# Antibody Fv variants against a subunit of a meta-cleavage enzyme

The target was a subunit of a meta-cleavage enzyme from Pseudomonadota.

Target sequence: MARYEVDRLIQDMSKKEGLIGRVIDTPSDVFEEYGLTPPERTALLEGTPQALASIGVHPILQMHYLMYKNPEMATHVSIKDYSDMLKGGA

Starting Fv, numbered sequentially along each chain: VH: QVQLQESGPGLVKPSQTLSLTCSFSGFSLSDSFVAVGWIRQPSGKGLEWLAHIDWKDIKYYNPSLKSRLTISKDTSKNQVSLKITSVTAADTAVYFCAHIFEDTLSLHYWGQGTLVTVSS VL: DIQMTQSTSSLSASVGDRVTITCRASQSINQKLNWYQQKPGKAVKLLIYYADTLKSGVPSRFSGSGSGTDYTLTISSLQQEDFATYFCQQFEGSRLTFGQGTKLEIK

A model of the two together, with the target as the first chain:
């Protein structure tokens, strides 16, 4: 299970104006503000389904995080498709 | 797709300076938390970290070799260079460069390595 | 300096076996340990970082565990492509140091 701090960051990215931009452009300040651990920061910087799963992020929150960082992704990805990607190990 | 490639002289004479260049793509050294480093492996032996340089231009050297090492970067060319002065046969090895995420000092992507032989 | 010891230099196993490779630090490293796979003629591959976090793209049959000075890499069901040399690496100290490696060979 992901720690509360990771889940809170991902949820806040939809609520707090400009936070998505800060995560993309100046992630170090954001990660420090949210108190993220070294492996959490590394996995978020890897930014793949498997990396997020490795730190215990729920598939719905994984999908949200990836869509925030890559808006193009949102056009063709469903929860089912995302679950299948995790099984493929990519 | 992150890729790194080492280039070097192949053969170097004792007492000379060994110069290595890492050329990479798929990331920038201006990216937060990113570093590029050098690791070597003599034939049939283990891995030895040499140096790395991070996105803030902070340089880290293996203390046992620090007096002989100089690392530098050219962010606009996506290159990192390493110089080793006063080489001896003990410096014969395969030299790798690698992408590092600094919070975990994890070498996420490696080049294939380049052999450098120090011989008269 | 923190020395990393892989007490087994070579280990023989068969496809399907559960394999455990161990690494011991000369002092506590607080889970600041990474695992790598090396095959001849190929780039070195990161498997596990920070003791137990799986790198993206690495099969789930690989896992890491441990604390303090004692760490393990486990392959739950060995595959043909897993025959390689495995290294641990610490980053608690002021320098990065690697274990000597454990070569995993076909029985």
């Amino acid at each position: 299970m992901a720690r509360y701090e990771v889940d809170r960051l991902i949820q806040d990215m939809s609520k707090k104006e400009g936070l998505i931009g800060r995560v993309i452009d100046t992630p170090s300040d954001v990660f420090e503000e949210y108190g993220l651990t070294p492996p959490e920061r590394t996995a978020l910087l890897e930014g793949t389904p498997q990396a997020l799963a490795s730190i215990g992020v729920h598939p719905i929150l994984q999908m949200h995080y990836l869509m925030y960082k890559n808006p193009e992704m949102a056009t063709h990805v469903s929860i089912k498709d995302y679950s299948d990607m995790l099984k493929g190990g990519a | 797709q992150v890729q790194l490639q080492e280039s070097g002289p192949g053969l170097v004479k004792p007492s000379q300076t060994l110069s290595l260049t890492c050329s990479f793509s798929g990331f920038s050294l201006s990216d937060s938390f990113v570093a590029v480093g050098w690791i070597r492996q003599p034939s049939g032996k283990g891995l030895e970290w040499l140096a790395h340089i991070d996105w803030k231009d902070i340089k880290y050297y293996n203390p046992s070799l620090k007096s002989r090492l100089t690392i530098s970067k050219d962010t606009s060319k996506n290159q990192v260079s390493l110089k080793i002065t006063s080489v001896t046969a003990a410096d014969t090895a395969v030299y790798f460069c690698a992408h590092i995420f600094e919070d975990t000092l994890s070498l996420h992507y490696w080049g294939q390595g380049t052999l450098v032989t120090v011989s008269s | 300096d923190i020395q990393m010891t892989q007490s087994t230099s070579s280990l023989s196993a068969s496809v399907g076996d559960r394999v455990t490779i161990t690494c011991r630090a000369s002092q506590s490293i607080n889970q600041k340990l990474n695992w790598y796979q090396q095959k001849p003629g190929k780039a070195v591959k990161l498997l596990i970082y920070y003791a137990d976090t799986l790198k993206s793209g690495v099969p789930s049959r690989f896992s890491g565990s441990g604390s303090g000075t004692d760490y393990t890499l486990t392959i739950s069901s060995l595959q043909q492509e897993d025959f390689a040399t495995y290294f641990c690496q610490q980053f608690e100290g002021s320098r990065l140091t690697f274990g000597q490696g454990t070569k995993l060979e076909i029985k």

Every structure and outcome here came from computational prediction, and none was measured in an experiment.

## VL L54Q

The first mutant, VL L54Q in CDR-L2, left predicted binding essentially unchanged. Leu54 had hydrogen-bonded to target Ser54 through its backbone, whereas glutamine only grazed that residue. The bond apparently mattered little, and the starting design was kept.

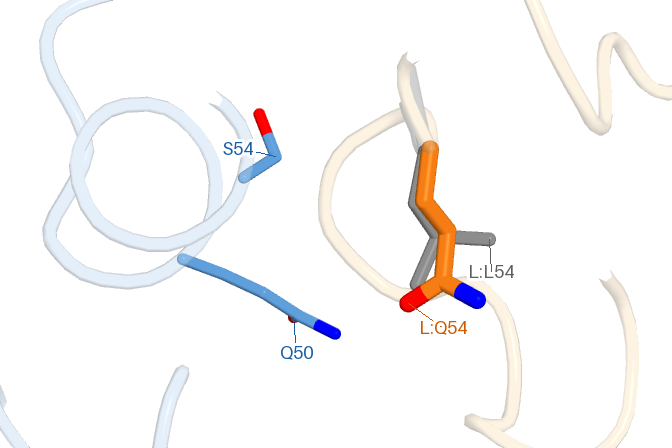
VL L54Q is shown near target Gln50 and Ser54, with the old side chain gray, the new one orange and the target's residues blue. These views use one predicted model apiece and draw its polar contacts as dashes; some don't hold up in repeat predictions, and the text doesn't count them.

## VH S106Y

With VH S106Y, in CDR-H3, predicted affinity fell sharply. The small serine had just brushed target Thr42, and the tyrosine mutant could not be placed reliably on the target. One reading is that there was no room for an aromatic ring.

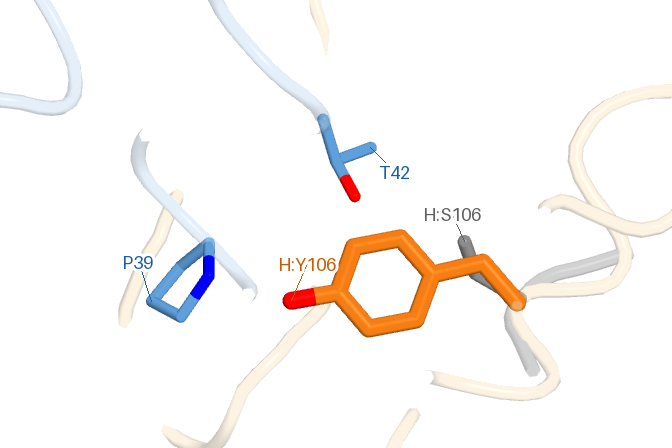
VH S106Y is laid onto the earlier pose, beside target Pro39 and Thr42.

## VH F33Y

Over in CDR-H1, VH F33Y was predicted to be neutral and was not kept. Phenylalanine had rested against target Ser28, Phe31 and Leu45. Tyrosine held on to Ser28 and Leu45 but lost Phe31, which suggests that this last contact contributed little.

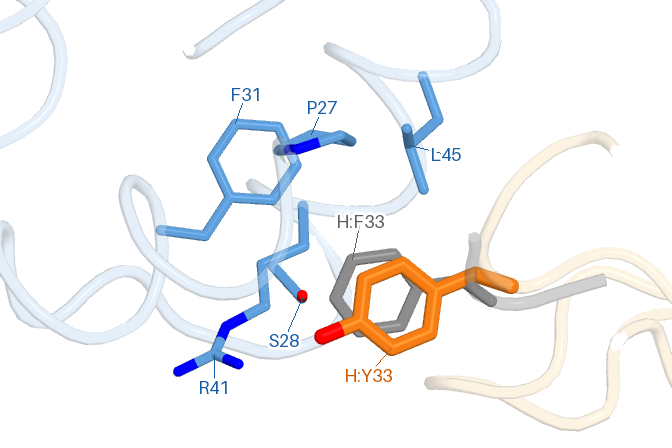
VH F33Y appears with target Pro27, Ser28, Phe31, Arg41 and Leu45.

## VH D103T

The CDR-H3 mutant VH D103T was a far poorer predicted binder. Asp103 had lain against target Pro38 and Arg41, and with threonine no dependable complex emerged. A negative charge beside the arginine may have helped, although the starting model showed no salt bridge there.

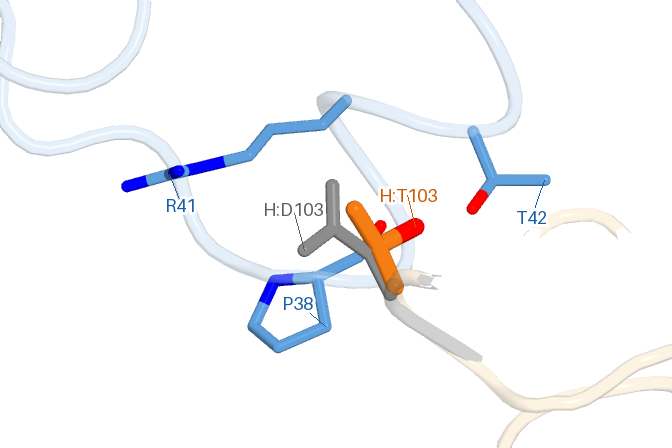
VH D103T is overlaid on the earlier pose, with target Pro38, Arg41 and Thr42.

## VH T104L

Next door, VH T104L greatly reduced predicted binding. Threonine had done two jobs, touching target Pro38 and hydrogen-bonding to target Thr42. Leucine is larger and has no hydroxyl, and either difference could explain why the mutant's position on the target became uncertain.

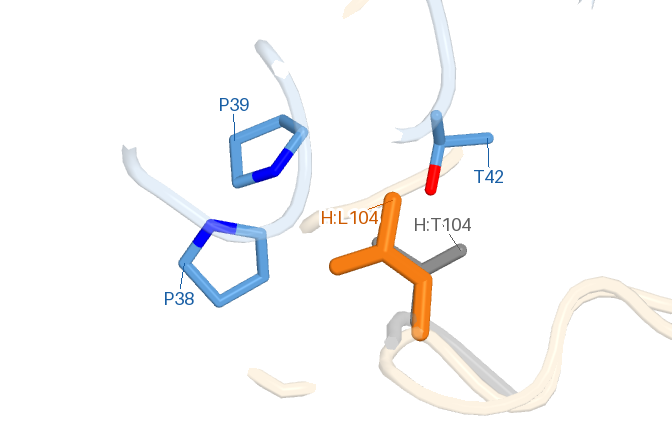
VH T104L is superimposed on the earlier pose, near target Pro38, Pro39 and Thr42.

## VL Y50R

Back in CDR-L2, VL Y50R was predicted to be strongly deleterious. The tyrosine had covered target Pro38 and Pro39, and arginine gave no trustworthy pose. Aromatic faces pair well with proline rings, so a flexible, charged side chain was probably a poor substitute.

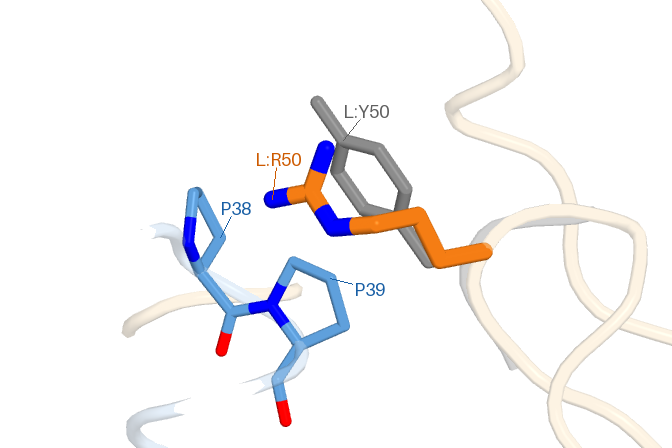
VL Y50R is laid onto the earlier pose, next to target Pro38 and Pro39.

## VL S56H

Further along that loop, VL S56H made predicted affinity fall steeply. Ser56 had made a backbone hydrogen bond to target Glu46, and had both touched and hydrogen-bonded to target Thr48. The histidine complex could not be modelled with confidence, perhaps because the ring was too bulky for so close an approach.

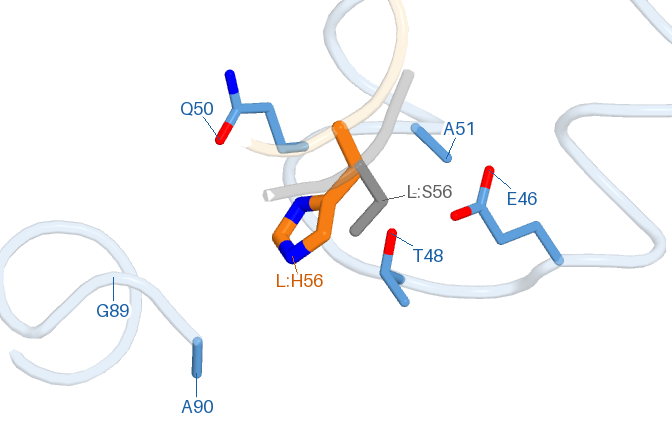
VL S56H is shown with target residues including Glu46, Thr48, Gln50 and Ala51.

## VL K55V

VL K55V, also in CDR-L2, gave a much poorer predicted binder. Lys55 had only skimmed target Glu46 and Gln50, yet valine left the binding mode unresolved. Such light contacts do not explain the loss, though a positive charge near the glutamate may have mattered.

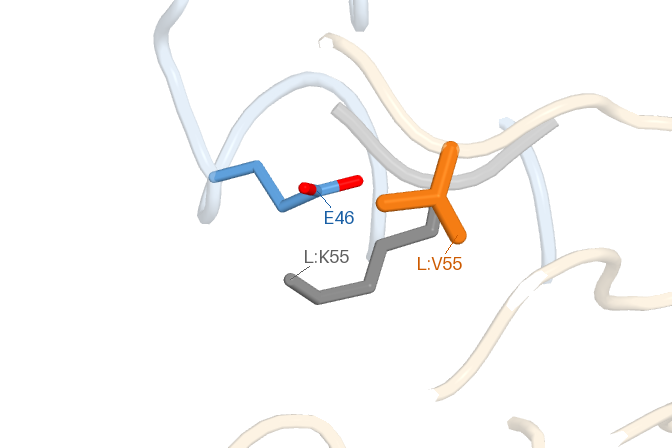
VL K55V is overlaid on the earlier pose, beside target Glu46.

## VL Y49G

Predicted binding was severely reduced by the framework replacement VL Y49G. Tyr49 had leaned on target Pro39 and Thr42 while hydrogen-bonding to Glu46 and the backbone of Ala43. Glycine has no side chain to do any of that, which likely explains why no convincing pose remained.

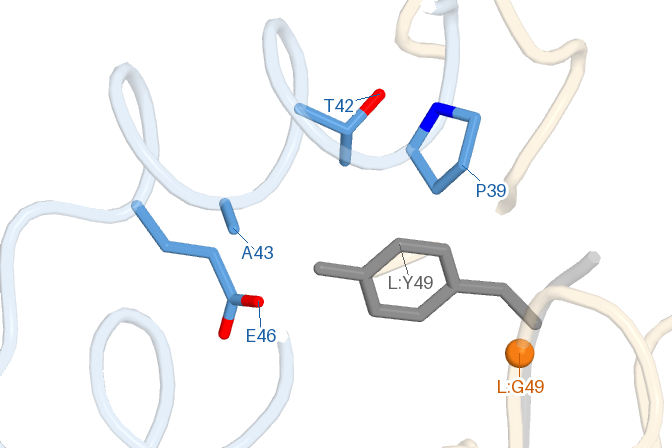
VL Y49G is placed on the earlier pose, with target Pro39, Thr42, Ala43 and Glu46.

## VH D54N

In CDR-H2, VH D54N left predicted affinity about where it was. Neither aspartate nor asparagine made lasting contact with the target, so this charge seemed unimportant. The starting Fv remained the best design so far.

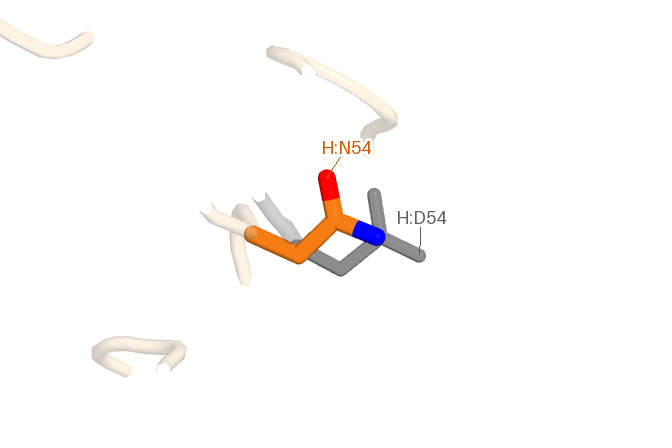
VH D54N is shown with no target residue close enough to draw.

## VL S56G

The CDR-L2 mutant VL S56G was a better predicted binder and became the best design so far. Glycine gave up serine's hydrogen bonds to target Glu46 and Thr48, and only brushed Glu46, Gln50, Ala51 and Ser54. The gains lay elsewhere: VH Tyr109 formed a hydrogen bond to target Glu46, and VL Thr53 settled against target Pro39. Taken with the histidine result, this suggests that less bulk at position 56 let the Fv seat itself better.

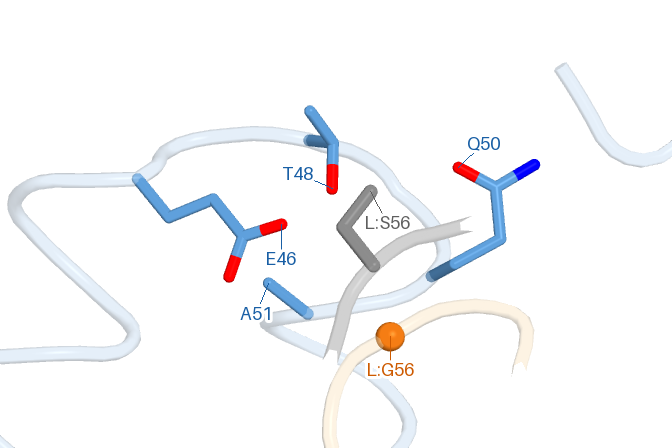
VL S56G appears with target Glu46, Thr48, Gln50 and Ala51.

## VH F33N/D103I

On that new background, VH F33N/D103I was predicted to be highly deleterious. Phe33 had contacted target Pro27, Ser28, Phe31 and Leu45, and Asp103 had contacted Pro38 and Arg41. Now the Fv adopted a different pose, with Asn33 hydrogen-bonded to target Asp7 and Ile103 against target Met1. The earlier D103T result casts suspicion on losing the aspartate, but this pair cannot apportion the blame.

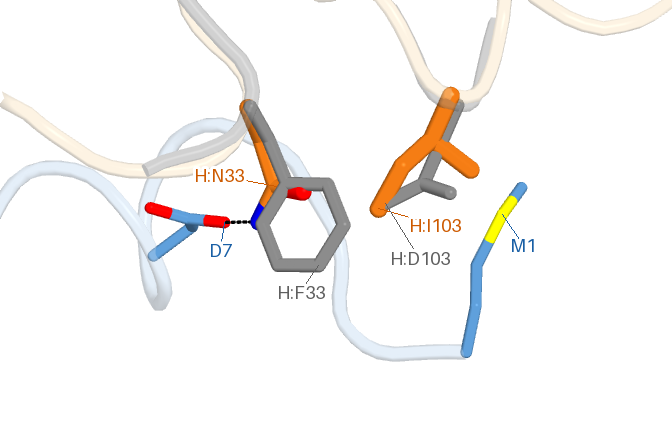
VH F33N/D103I is shown near target Met1 and Asp7, with the old binder laid onto the new pose.

## VH F33Y/T104I

Predicted affinity fell a long way with VH F33Y/T104I. Tyr33 kept phenylalanine's contacts except target Pro27, while Ile104 touched target Pro38 and Thr42 without threonine's hydrogen bond. Elsewhere, VH Asp103 lost target Arg41, VH Tyr109 lost Glu46 and VL Tyr49 lost Pro39. New contacts, including hydrogen bonds from VL Tyr49 and Gly56 to target Glu46, did not compensate. Since F33Y alone had been neutral in the starting design, the missing hydroxyl at 104 was the likelier cause.

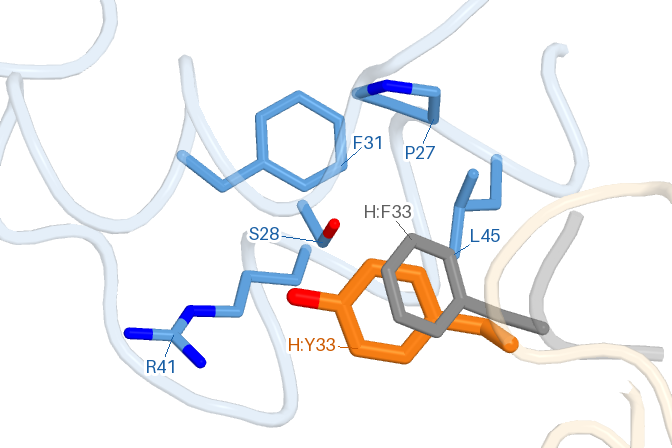
The VH F33Y replacement is shown among target Pro27, Ser28, Phe31, Arg41 and Leu45.

## VL Y49M/L54Y

VL Y49M/L54Y produced a far poorer predicted binder. In the best design so far, Tyr49 lay on target Pro39 and Thr42, and the Leu54 backbone bonded to target Ser54. The mutant had no reliable placement. Losing the ring at 49 would fit the Y49G result, although added bulk at 54 could also have hurt.

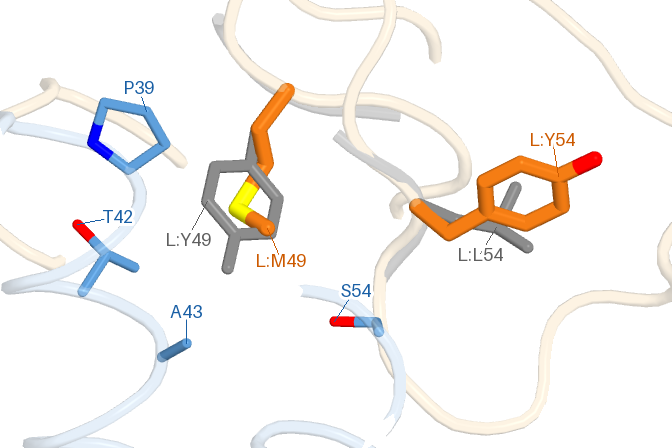
VL Y49M/L54Y is overlaid on the earlier pose, with target Pro39, Thr42, Ala43 and Ser54.

## VH D31K/I58N

Predicted binding improved with VH D31K/I58N, in CDR-H1 and CDR-H2, and both replacements were carried forward. Neither position made persistent contact with the target, before or after. Elsewhere, VH Thr104 gained contact with target Pro39, and VH His108 stopped packing against target Glu46. The effect was presumably indirect; the contacts do not explain it, and neither replacement can be credited alone.

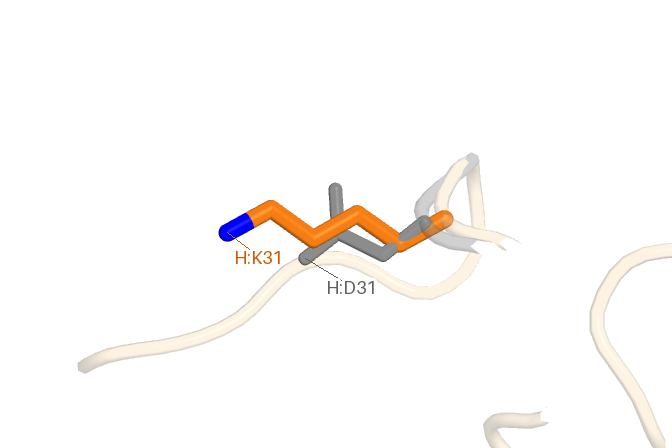
VH D31K is shown with no target residue near enough to include.

## VH F33G

Predicted affinity rose with VH F33G, making this mutant the best design so far. Phenylalanine had by then been resting on target Pro27 and Leu45, whereas glycine scarcely reached Leu45. So the ring was dispensable, at least on this background. Glycine may have let CDR-H1 relax, but the lost contacts themselves offer no explanation.

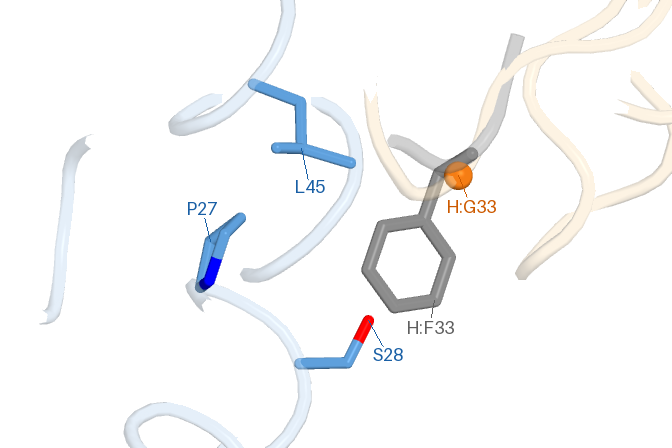
VH F33G appears beside target Pro27, Ser28 and Leu45.

## VH S106T/VL T53I

Pairing CDR-H3 and CDR-L2 replacements, VH S106T/VL T53I reduced predicted binding. Thr106 grazed target Thr42, just as serine had. Ile53 kept threonine's contact with target Pro39 and added Ala51, Ser54 and Ile55, and VH gained some contacts too. However, VH Thr104 and VL Tyr49 both lost target Pro39, and VH Tyr109 lost its hydrogen bond to target Glu46. Whichever replacement was responsible, the new contacts seemed worth less than those they displaced.

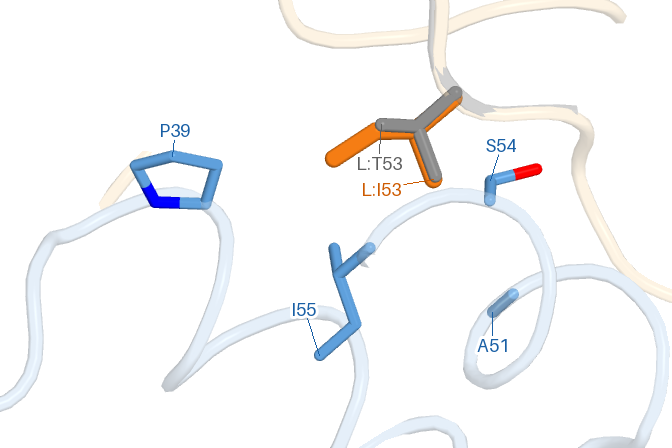
VL T53I is shown with target Pro39, Ala51, Ser54 and Ile55, with the old binder laid onto the new pose.

## VH H108K

In CDR-H3, VH H108K was predicted to be strongly deleterious. Histidine had hydrogen-bonded to target Glu46, and lysine lay against that glutamate and formed a salt bridge. That sounds attractive, but VH Tyr109 lost its own bond to Glu46, VH Thr104 lost target Pro39, and VH Ser32 lost target Pro27. The longer side chain may have gained its ion pair at the expense of the surrounding fit.

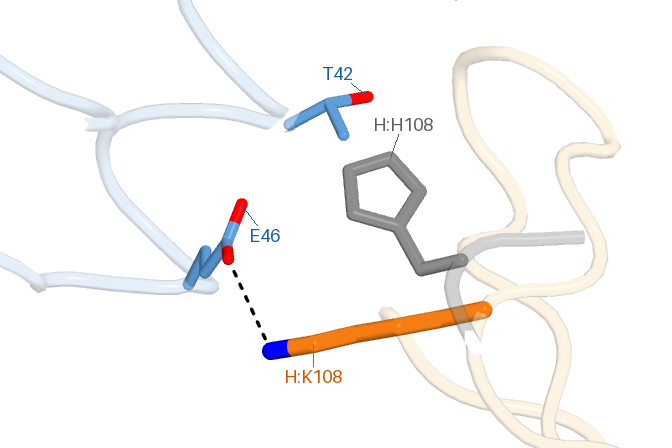
VH H108K is shown next to target Thr42 and Glu46.

## The design with VH D31K/F33G/I58N and VL S56G

The best design overall combined VH D31K/F33G/I58N with VL S56G. It was a far better predicted binder than the start, and its interface was modelled with confidence.

Final sequence: VH: QVQLQESGPGLVKPSQTLSLTCSFSGFSLSKSGVAVGWIRQPSGKGLEWLAHIDWKDNKYYNPSLKSRLTISKDTSKNQVSLKITSVTAADTAVYFCAHIFEDTLSLHYWGQGTLVTVSS VL: DIQMTQSTSSLSASVGDRVTITCRASQSINQKLNWYQQKPGKAVKLLIYYADTLKGGVPSRFSGSGSGTDYTLTISSLQQEDFATYFCQQFEGSRLTFGQGTKLEIK

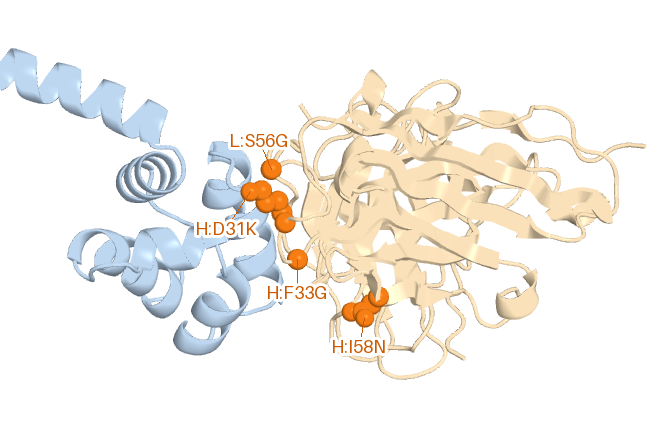
The whole final complex is shown with the target pale blue, the binder pale orange and the side chains that differ from the start as orange spheres.

So what did this target want from a binder? The predictions favored a close fit of CDR-H3 and the CDR-L2 region around the target helix running from Pro38 to Glu46. In VH, that meant aspartate at 103 beside target Arg41, and a small hydroxyl-bearing threonine at 104 for target Thr42. It also meant His108 and Tyr109 sharing target Glu46 through hydrogen bonds. VH Phe101 covered target Thr42, Leu45 and Glu46, and VH Ser32 met target Pro27 and Ser28, though these two, like Tyr109, were never varied. In VL, the predictions favored tyrosine rings at 49 and 50 over target Pro38, Pro39 and Thr42, with Thr53 alongside and lysine retained at 55.

Around that core, small residues fared best: glycine at VL 56 and VH 33, and serine at VH 106. The predictions argued against rings at VL 56 or VH 106, purely hydrophobic side chains at VH 104, and giving up the aspartate or either VL tyrosine. They also disfavored extra packing or a salt bridge when it came at the cost of the existing contacts with target Pro39 and Glu46.